# Substitutions in a minibinder against a Pandoraea DUF995 protein

The target was a DUF995 domain-containing protein from Pandoraea.

Target sequence: MVYRFAPSLAHPRPHPAMASRRRPGSHAAAAKPLAARKSPKLPKALGALRSLIGLTLLVGPALAYADPMHLSDIKDANGQQLSVDDLRSLMPGAHITNTVPNGSTRKWVNDTNGSLNATSDNKGNIGSGGRSVQVAHATGTWSVNDNGSYCVNLEWRALTENWCRFMFKVGDKYYGVTSLANGAAIATEFSIEK

Starting binder sequence: DEKDIYETTIPIYLLDGEVPTLKLKLEITEKEVLEVQRNIQALAQGQKVHIDLHSEDLFLIGDFFQQNGVKRIHLKTKKRKPKQ

A model of the two together, with the target as the first chain:
Amino acid sequence: MVYRFAPSLAHPRPHPAMASRRRPGSHAAAAKPLAARKSPKLPKALGALRSLIGLTLLVGPALAYADPMHLSDIKDANGQQLSVDDLRSLMPGAHITNTVPNGSTRKWVNDTNGSLNATSDNKGNIGSGGRSVQVAHATGTWSVNDNGSYCVNLEWRALTENWCRFMFKVGDKYYGVTSLANGAAIATEFSIEK
Amino acid sequence: DEKDIYETTIPIYLLDGEVPTLKLKLEITEKEVLEVQRNIQALAQGQKVHIDLHSEDLFLIGDFFQQNGVKRIHLKTKKRKPKQ
Repeated sequence: MVYRFAPSLAHPRPHPAMASRRRPGSHAAAAKPLAARKSPKLPKALGALRSLIGLTLLVGPALAYADPMHLSDIKDANGQQLSVDDLRSLMPGAHITNTVPNGSTRKWVNDTNGSLNATSDNKGNIGSGGRSVQVAHATGTWSVNDNGSYCVNLEWRALTENWCRFMFKVGDKYYGVTSLANGAAIATEFSIEK
Repeated sequence: DEKDIYETTIPIYLLDGEVPTLKLKLEITEKEVLEVQRNIQALAQGQKVHIDLHSEDLFLIGDFFQQNGVKRIHLKTKKRKPKQ
């Protein structure tokens, strides 16, 4: 049974041996292409394309909404950072779904008193040989920091984690990063619904 | 066999912003300690691991490593034992 991770996601493997394997999320196809690879944006020069002028338009939107993996991808997609005032308006009472890059999904509600109860579907262990996937439960707290970050403490059965994220909106999706200065900071996807 | 408490704090070093933290407390036997430590180190290094023991808790650790871009860990085992 194997737990797979994608540390190499953030990984700079020494000699990427051709890393191509970008990894990151392994979406190989996506990450580098990252947006960008082959000249997506200039979609193609498709020589046949006056009619494809319309197609060119179709391609553009899809690229603009690519799912970014890192802060640099959010910036390339013109993501808009949520201000402290935005967060203080949005986060109380919000239903949060947080998707971890390796496939686990966590959910909670930011109770207005600053508390929360979370679950994780723990799908990151699929394929590990464990017989069943067990939903994990945590209690915790949330807050909005004056520096413009959304902060969470989660107390799982054997594990307590604590983090803050600066939040960005890209199209209809939200992303959180731990750093505003490091373009390689991991961008974690959030669904935020009131 | 007698169970010990394995406790650790995993510091994560970031260039800016608040540092994510993780505190782990598992009740494991002395025989299990090395396997658990090896699995946690493998998770931190991005390796595929075969985890049977405490997989539910260790996969939560893997999730934390992934979403926070863990770069280094330092493990300490603390034995806490009640007598019989």

Every structure and outcome here is a prediction, with no binding measurement behind it.

## Step 1: D to K at position 57

Binder D57, in the second helix, formed a salt bridge with target R157 and rested against A158. Lysine ranked lower than the starting design and was dropped. It kept the A158 contact but lost the bridge, and the binder shifted. Placing a positive charge beside R157 was the likely cost.

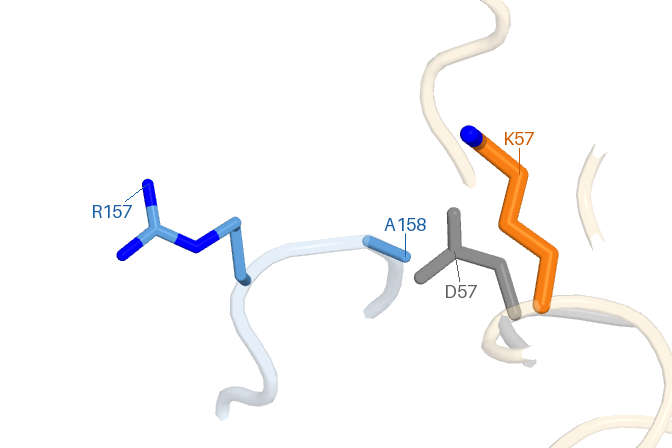
D to K at position 57 beside target R157 and A158, with the old side chain gray, the new one orange and target residues blue. Each close-up shows one of several predicted models, with close polar atoms joined by dashes; only those that persist from model to model count as bonds in the text.

## Step 2: L to T at position 43

Binder L43, in the first helix, had no consistent target contact. Threonine was computed to be unfavorable and was not kept. It grazed target I126 and G127 in a shifted pose. The contacts offered no clear explanation, though leucine may have supported the binder's own fold.

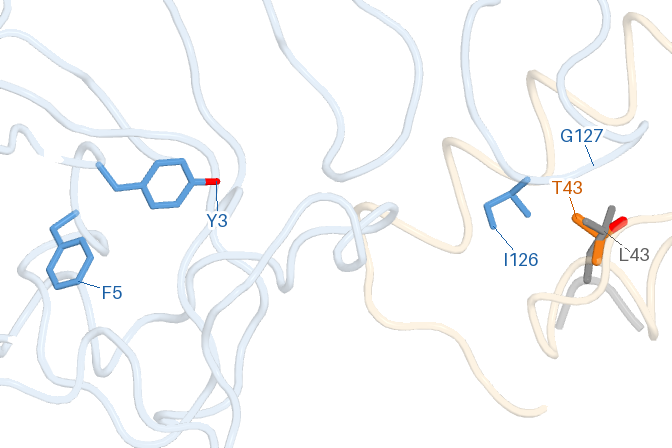
L to T at position 43, with target Y3, F5, I126 and G127.

## Step 3: K to L at position 23, F to R at position 59

Binder K23, in the second strand, paired backbone to backbone with target T160, while binder F59, in the second helix, brushed target N122 and N125. The variant ranked about level with the start, which stayed in place. L23 preserved the pairing, as expected of a main-chain interaction. R59 hydrogen-bonded to the backbone of target N122 and G124, without a net gain for the pair.

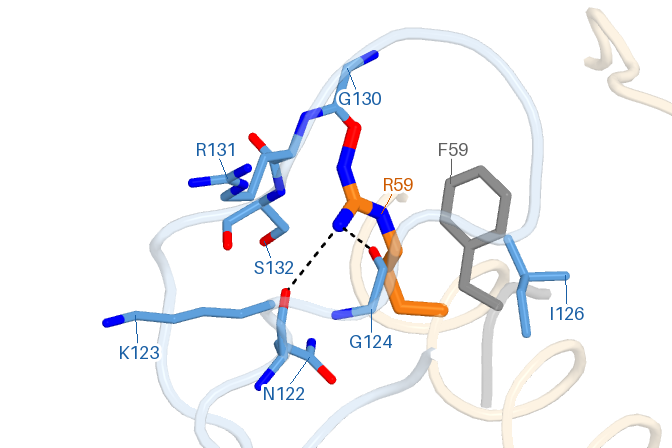
F to R at position 59, with target N122, K123 and G124.

## Step 4: L to K at position 15, G to F at position 62

Neither the binder's loop residue L15 nor G62 in its second helix touched the target steadily. The ranking hardly moved, and neither substitution was retained. K15 remained unengaged, while F62 lay against target N102, G103 and I126. Binder I61 lost contact with target L159, possibly offsetting the added packing.

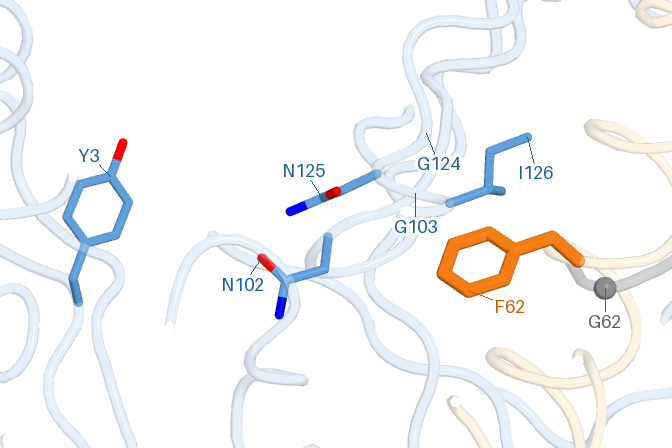
G to F at position 62, with target N102, G103 and I126.

## Step 5: L to K at position 24

Binder L24, in the second strand, lightly touched target A158 and L159. Lysine ranked far lower than the start and was rejected. In the altered pose it nevertheless met L159 and hydrogen-bonded to the A158 backbone. A charge in this probably sheltered, hydrophobic position may have cost more than the bond returned.

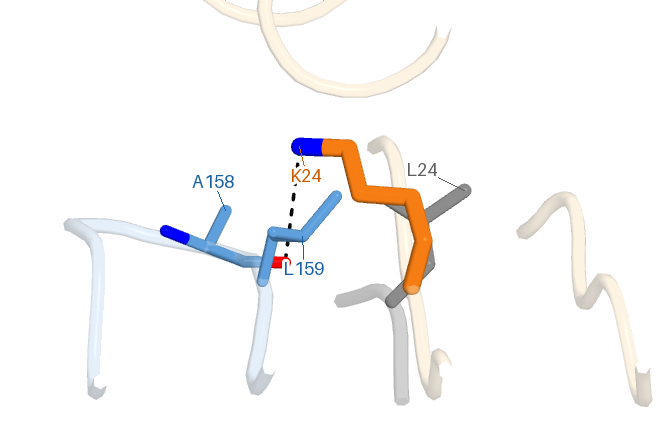
L to K at position 24, with target A158 and L159.

## Step 6: L to S at position 43, D to I at position 57

Binder L43 had no regular target partner, whereas D57 formed its salt bridge with target R157. The pair was computed to be strongly unfavorable and was discarded. S43 made no steady contact, and I57 kept only the packing against target A158. Both positions had already fared poorly when changed alone, so the lost bridge and the lost leucine may each have contributed.

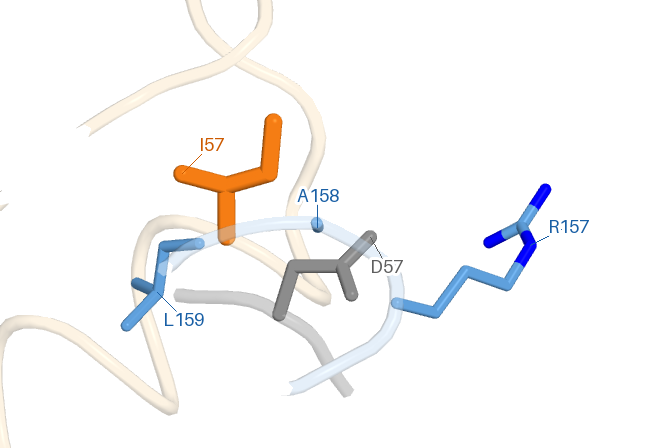
D to I at position 57, with target R157, A158 and L159.

## Step 7: F to R at position 64, N to K at position 68

On the binder's second helix, F64 lay against target E161 and N68 hydrogen-bonded to target R165. This variant ranked far below the start and was abandoned. It could not be placed reliably on the target, so its contacts were unknown. Losing the aromatic ring and bringing a positive charge toward R165 were both plausible causes.

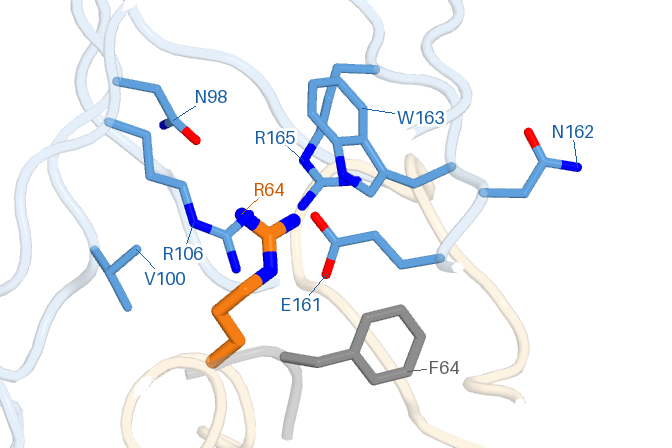
F to R at position 64, overlaid on the earlier pose, with target R106, E161, W163 and R165.

## Step 8: Q to L at position 47

Binder Q47 sat in a loop without a lasting target contact. Leucine was computed to be roughly neutral and was not adopted. It only skimmed target N125, probably burying too little surface to matter.

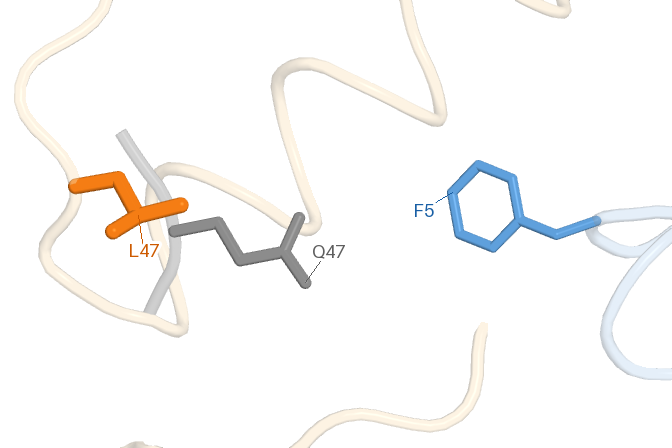
Q to L at position 47, with target F5.

## Step 9: D to S at position 52, G to N at position 62

Binder D52, in a loop, and helical G62 both lacked steady target partners. The pair ranked about the same as the start, which remained the best design so far. S52 brushed target R131, while N62 bonded to the backbone of target N102 and met I126. As in step 4, new contacts at position 62 came with the loss of binder I61's contact with target L159, suggesting a trade.

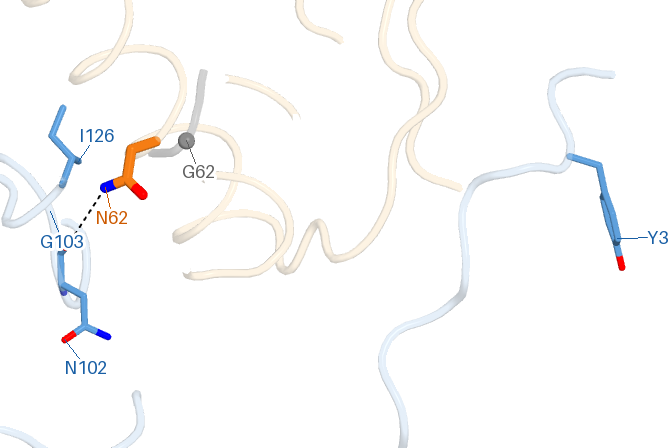
G to N at position 62, with target N102, G103 and I126.

## Step 10: K to M at position 48, F to S at position 64

The binder's loop residue K48 had no stable contact, and F64 leaned on target E161. Together the substitutions were computed to be highly unfavorable and were dropped. No dependable pose emerged. Removal of F64 was common to this step and step 7, suggesting that the ring anchored the helix, although neither step isolated it.

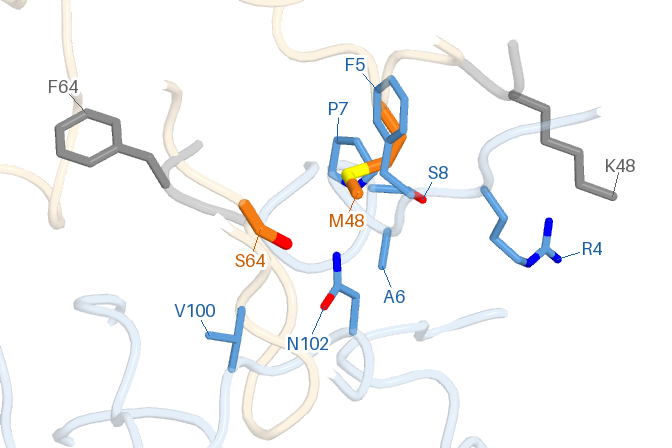
K to M at position 48 and F to S at position 64, overlaid on the earlier pose, with target R4 through S8, V100 and N102.

## Step 11: V to T at position 49, G to V at position 69

In the binder's loops, V49 had no persistent contact and G69 grazed target I186. The variant ranked much lower than the start and was set aside. T49 met target Y65, V69 still grazed I186, and binder L60 lost its packing against target A136. Valine may have strained a turn that needed glycine's flexibility, but the two effects could not be separated.

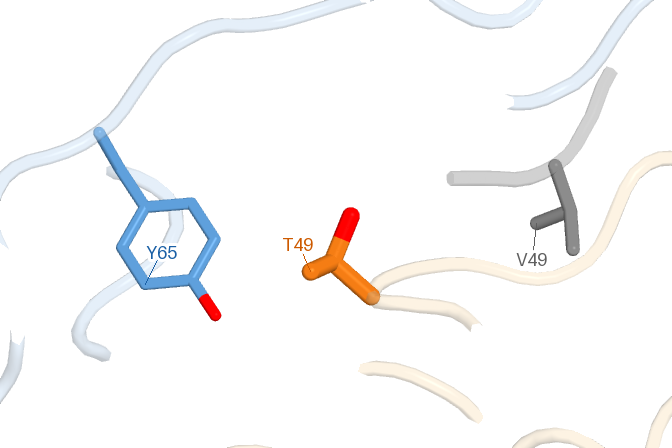
V to T at position 49, with target Y65 and the earlier binder overlaid on the new pose.

## Step 12: L to A at position 43

Binder L43 made no sustained contact from the first helix. Alanine ranked lower, so leucine stayed. A43 did not engage the target either. Every replacement tried here was smaller than leucine, consistent with a need for hydrophobic bulk within the binder.

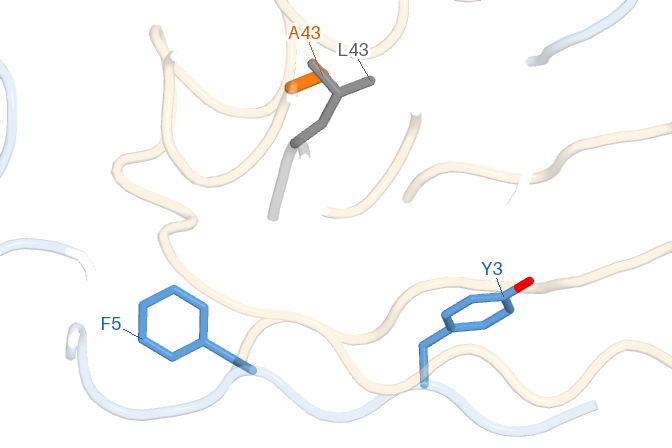
L to A at position 43, with target Y3 and F5.

## Step 13: L to V at position 24, N to D at position 68

Binder L24 brushed target A158 and L159, and binder N68 hydrogen-bonded to target R165. The combination was computed to be unfavorable and was not kept. V24 packed against L159, but D68 lost the R165 bond despite its complementary charge, only skimming target T178, A184 and I186. That loss or the smaller side chain at position 24 could have been responsible.

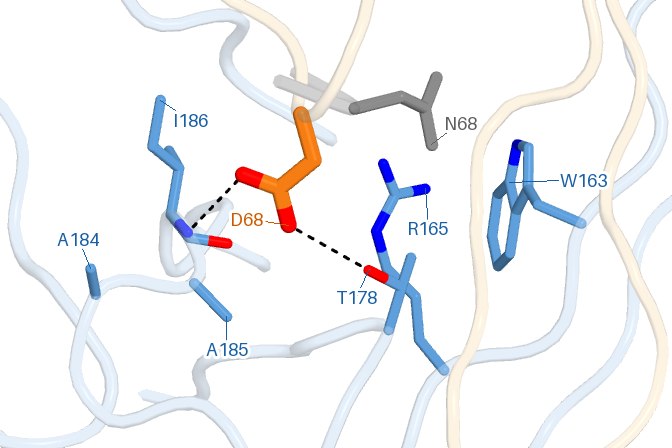
N to D at position 68, with target R165, T178, A184 and I186.

## Step 14: Q to S at position 67, I to V at position 73

Binder Q67, late in the second helix, rested on target V100, while binder I73, in a loop, had no steady contact. The pair ranked higher and became the best design so far. S67 lightly touched target V100, P101, R165, I186 and T188, and V73 remained unengaged. Smaller side chains may have let the binder settle differently, but the contacts did not explain the gain. The bond from binder E56's backbone to target N122 disappeared, as in many lower-ranked variants, so it appeared dispensable.

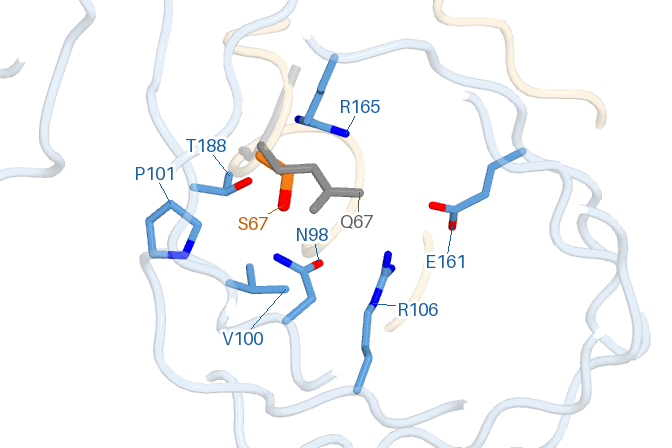
Q to S at position 67, with target V100, P101, R165 and T188.

## Step 15: F to I at position 59, S to Q at position 67

Binder F59 now lay against target I126 and S128, and binder S67 brushed the patch around target V100. This step ranked about even with the best design so far, so F59 and S67 stayed. I59 met target N122 and I126, while the restored Q67 bonded to target N98 and packed against V100 and T188. Serine thus seemed unnecessary, at least alongside I59.

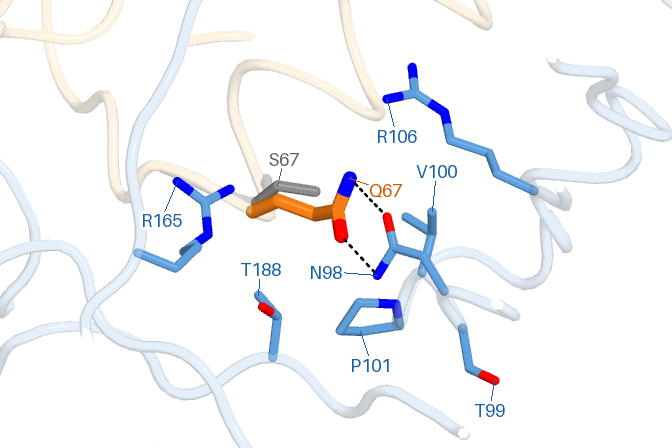
S to Q at position 67, with target N98, V100 and T188.

## Step 16: L to H at position 60, I to V at position 61

Midway along the second helix, binder L60 sat against target A136 and W156, and binder I61 against target L159. The substitutions were computed to be unfavorable and were discarded. H60 touched W156 and L159 but no longer A136, while V61 still reached L159. A polar ring and a shorter side chain probably filled this hydrophobic patch less well.

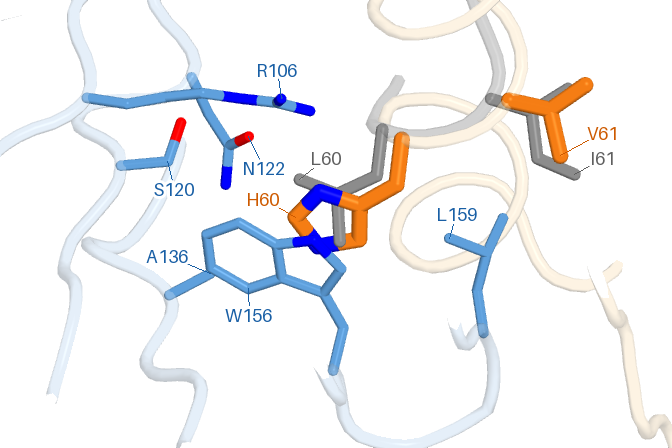
L to H at position 60 and I to V at position 61, with target A136, W156 and L159.

## Step 17: L to Q at position 14, I to V at position 51

From the binder's loops, L14 contacted target T178 and I51 grazed target G129 and G130. The ranking was essentially unchanged, and neither substitution was carried forward. Q14 bonded to the T178 backbone, while V51 met target I126 and paired with the backbone of S128 and G130. The cost of ordering flexible loops may have cancelled the benefit of these bonds.

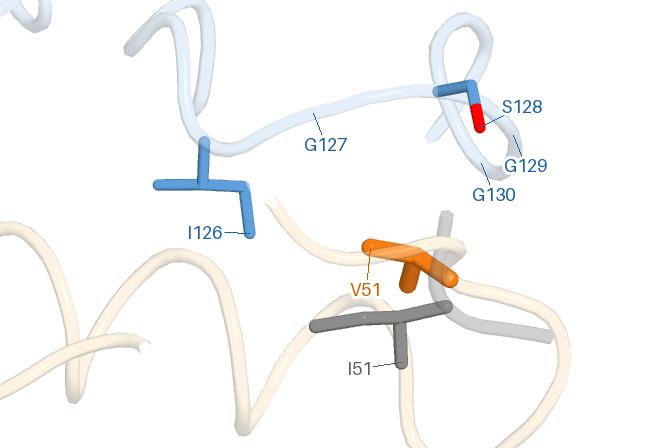
I to V at position 51, with target I126 through G130.

## Step 18: T to R at position 21

Binder T21, in the second strand, hydrogen-bonded to target N162 through both backbone and side chain. Arginine ranked far higher than the best design so far and was kept. It preserved the pairing and added packing and further hydrogen bonding with N162, which the backbone of binder P20 also engaged as the pose shifted. The long side chain probably helped secure this end of the strand; no salt bridge appeared for it.

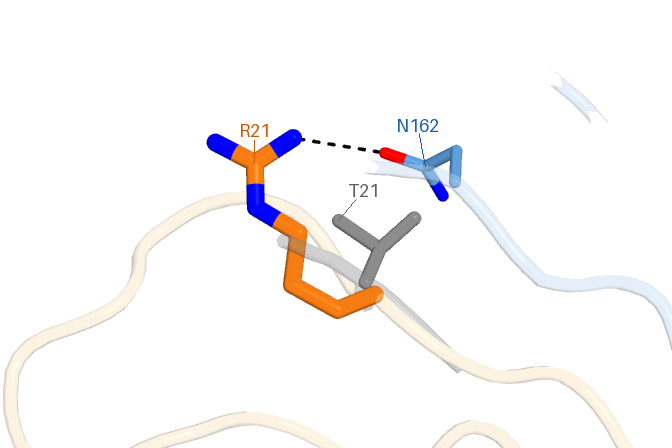
T to R at position 21, with target N162.

## The resulting design

The overall best design ranked far higher than the start and had a confidently predicted interface. It carried T to R at position 21, Q to S at position 67 and I to V at position 73.

Final binder sequence: DEKDIYETTIPIYLLDGEVPRLKLKLEITEKEVLEVQRNIQALAQGQKVHIDLHSEDLFLIGDFFQSNGVKRVHLKTKKRKPKQ

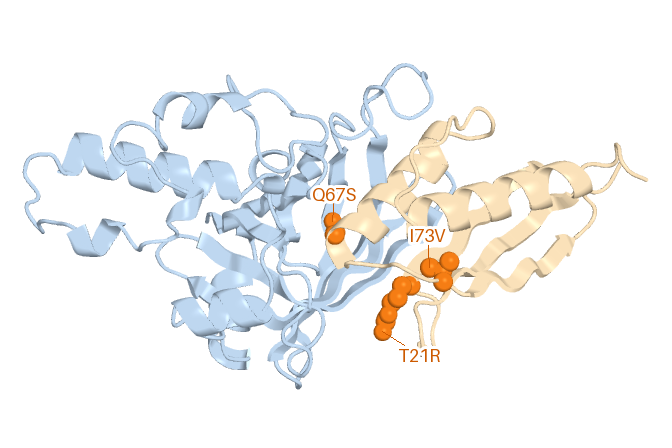
The final complex, with the target pale blue, the binder pale orange and side chains that differ from the start as orange spheres.

## What this target wants from a binder

The predictions favored a binder strand, positions 21 to 25, paired through its backbone with target A158, T160 and N162. Arginine at position 21 gave the only gain traceable to a single substitution. Binder L22 and L24 covered target L159, and lysine at position 24 was strongly disfavored.

The second helix supplied most of the remaining interface. The predictions favored acidic residues facing target R157, with direct support for binder D57, while E56 was never varied. They also favored hydrophobic binder L60 and I61 against target A136, W156 and L159, aromatic F64 against target E161 and W163, and neutral, polar N68 at target R165, although that evidence came from paired substitutions. Position 67 accommodated serine or glutamine.

The modelled results argued against shrinking binder L43 and for caution at V49 and G69, despite their scant target contact. Variants that added contacts to the target's loop from N122 to R131, through binder positions 51, 59 or 62, brought no net gain in predicted binding.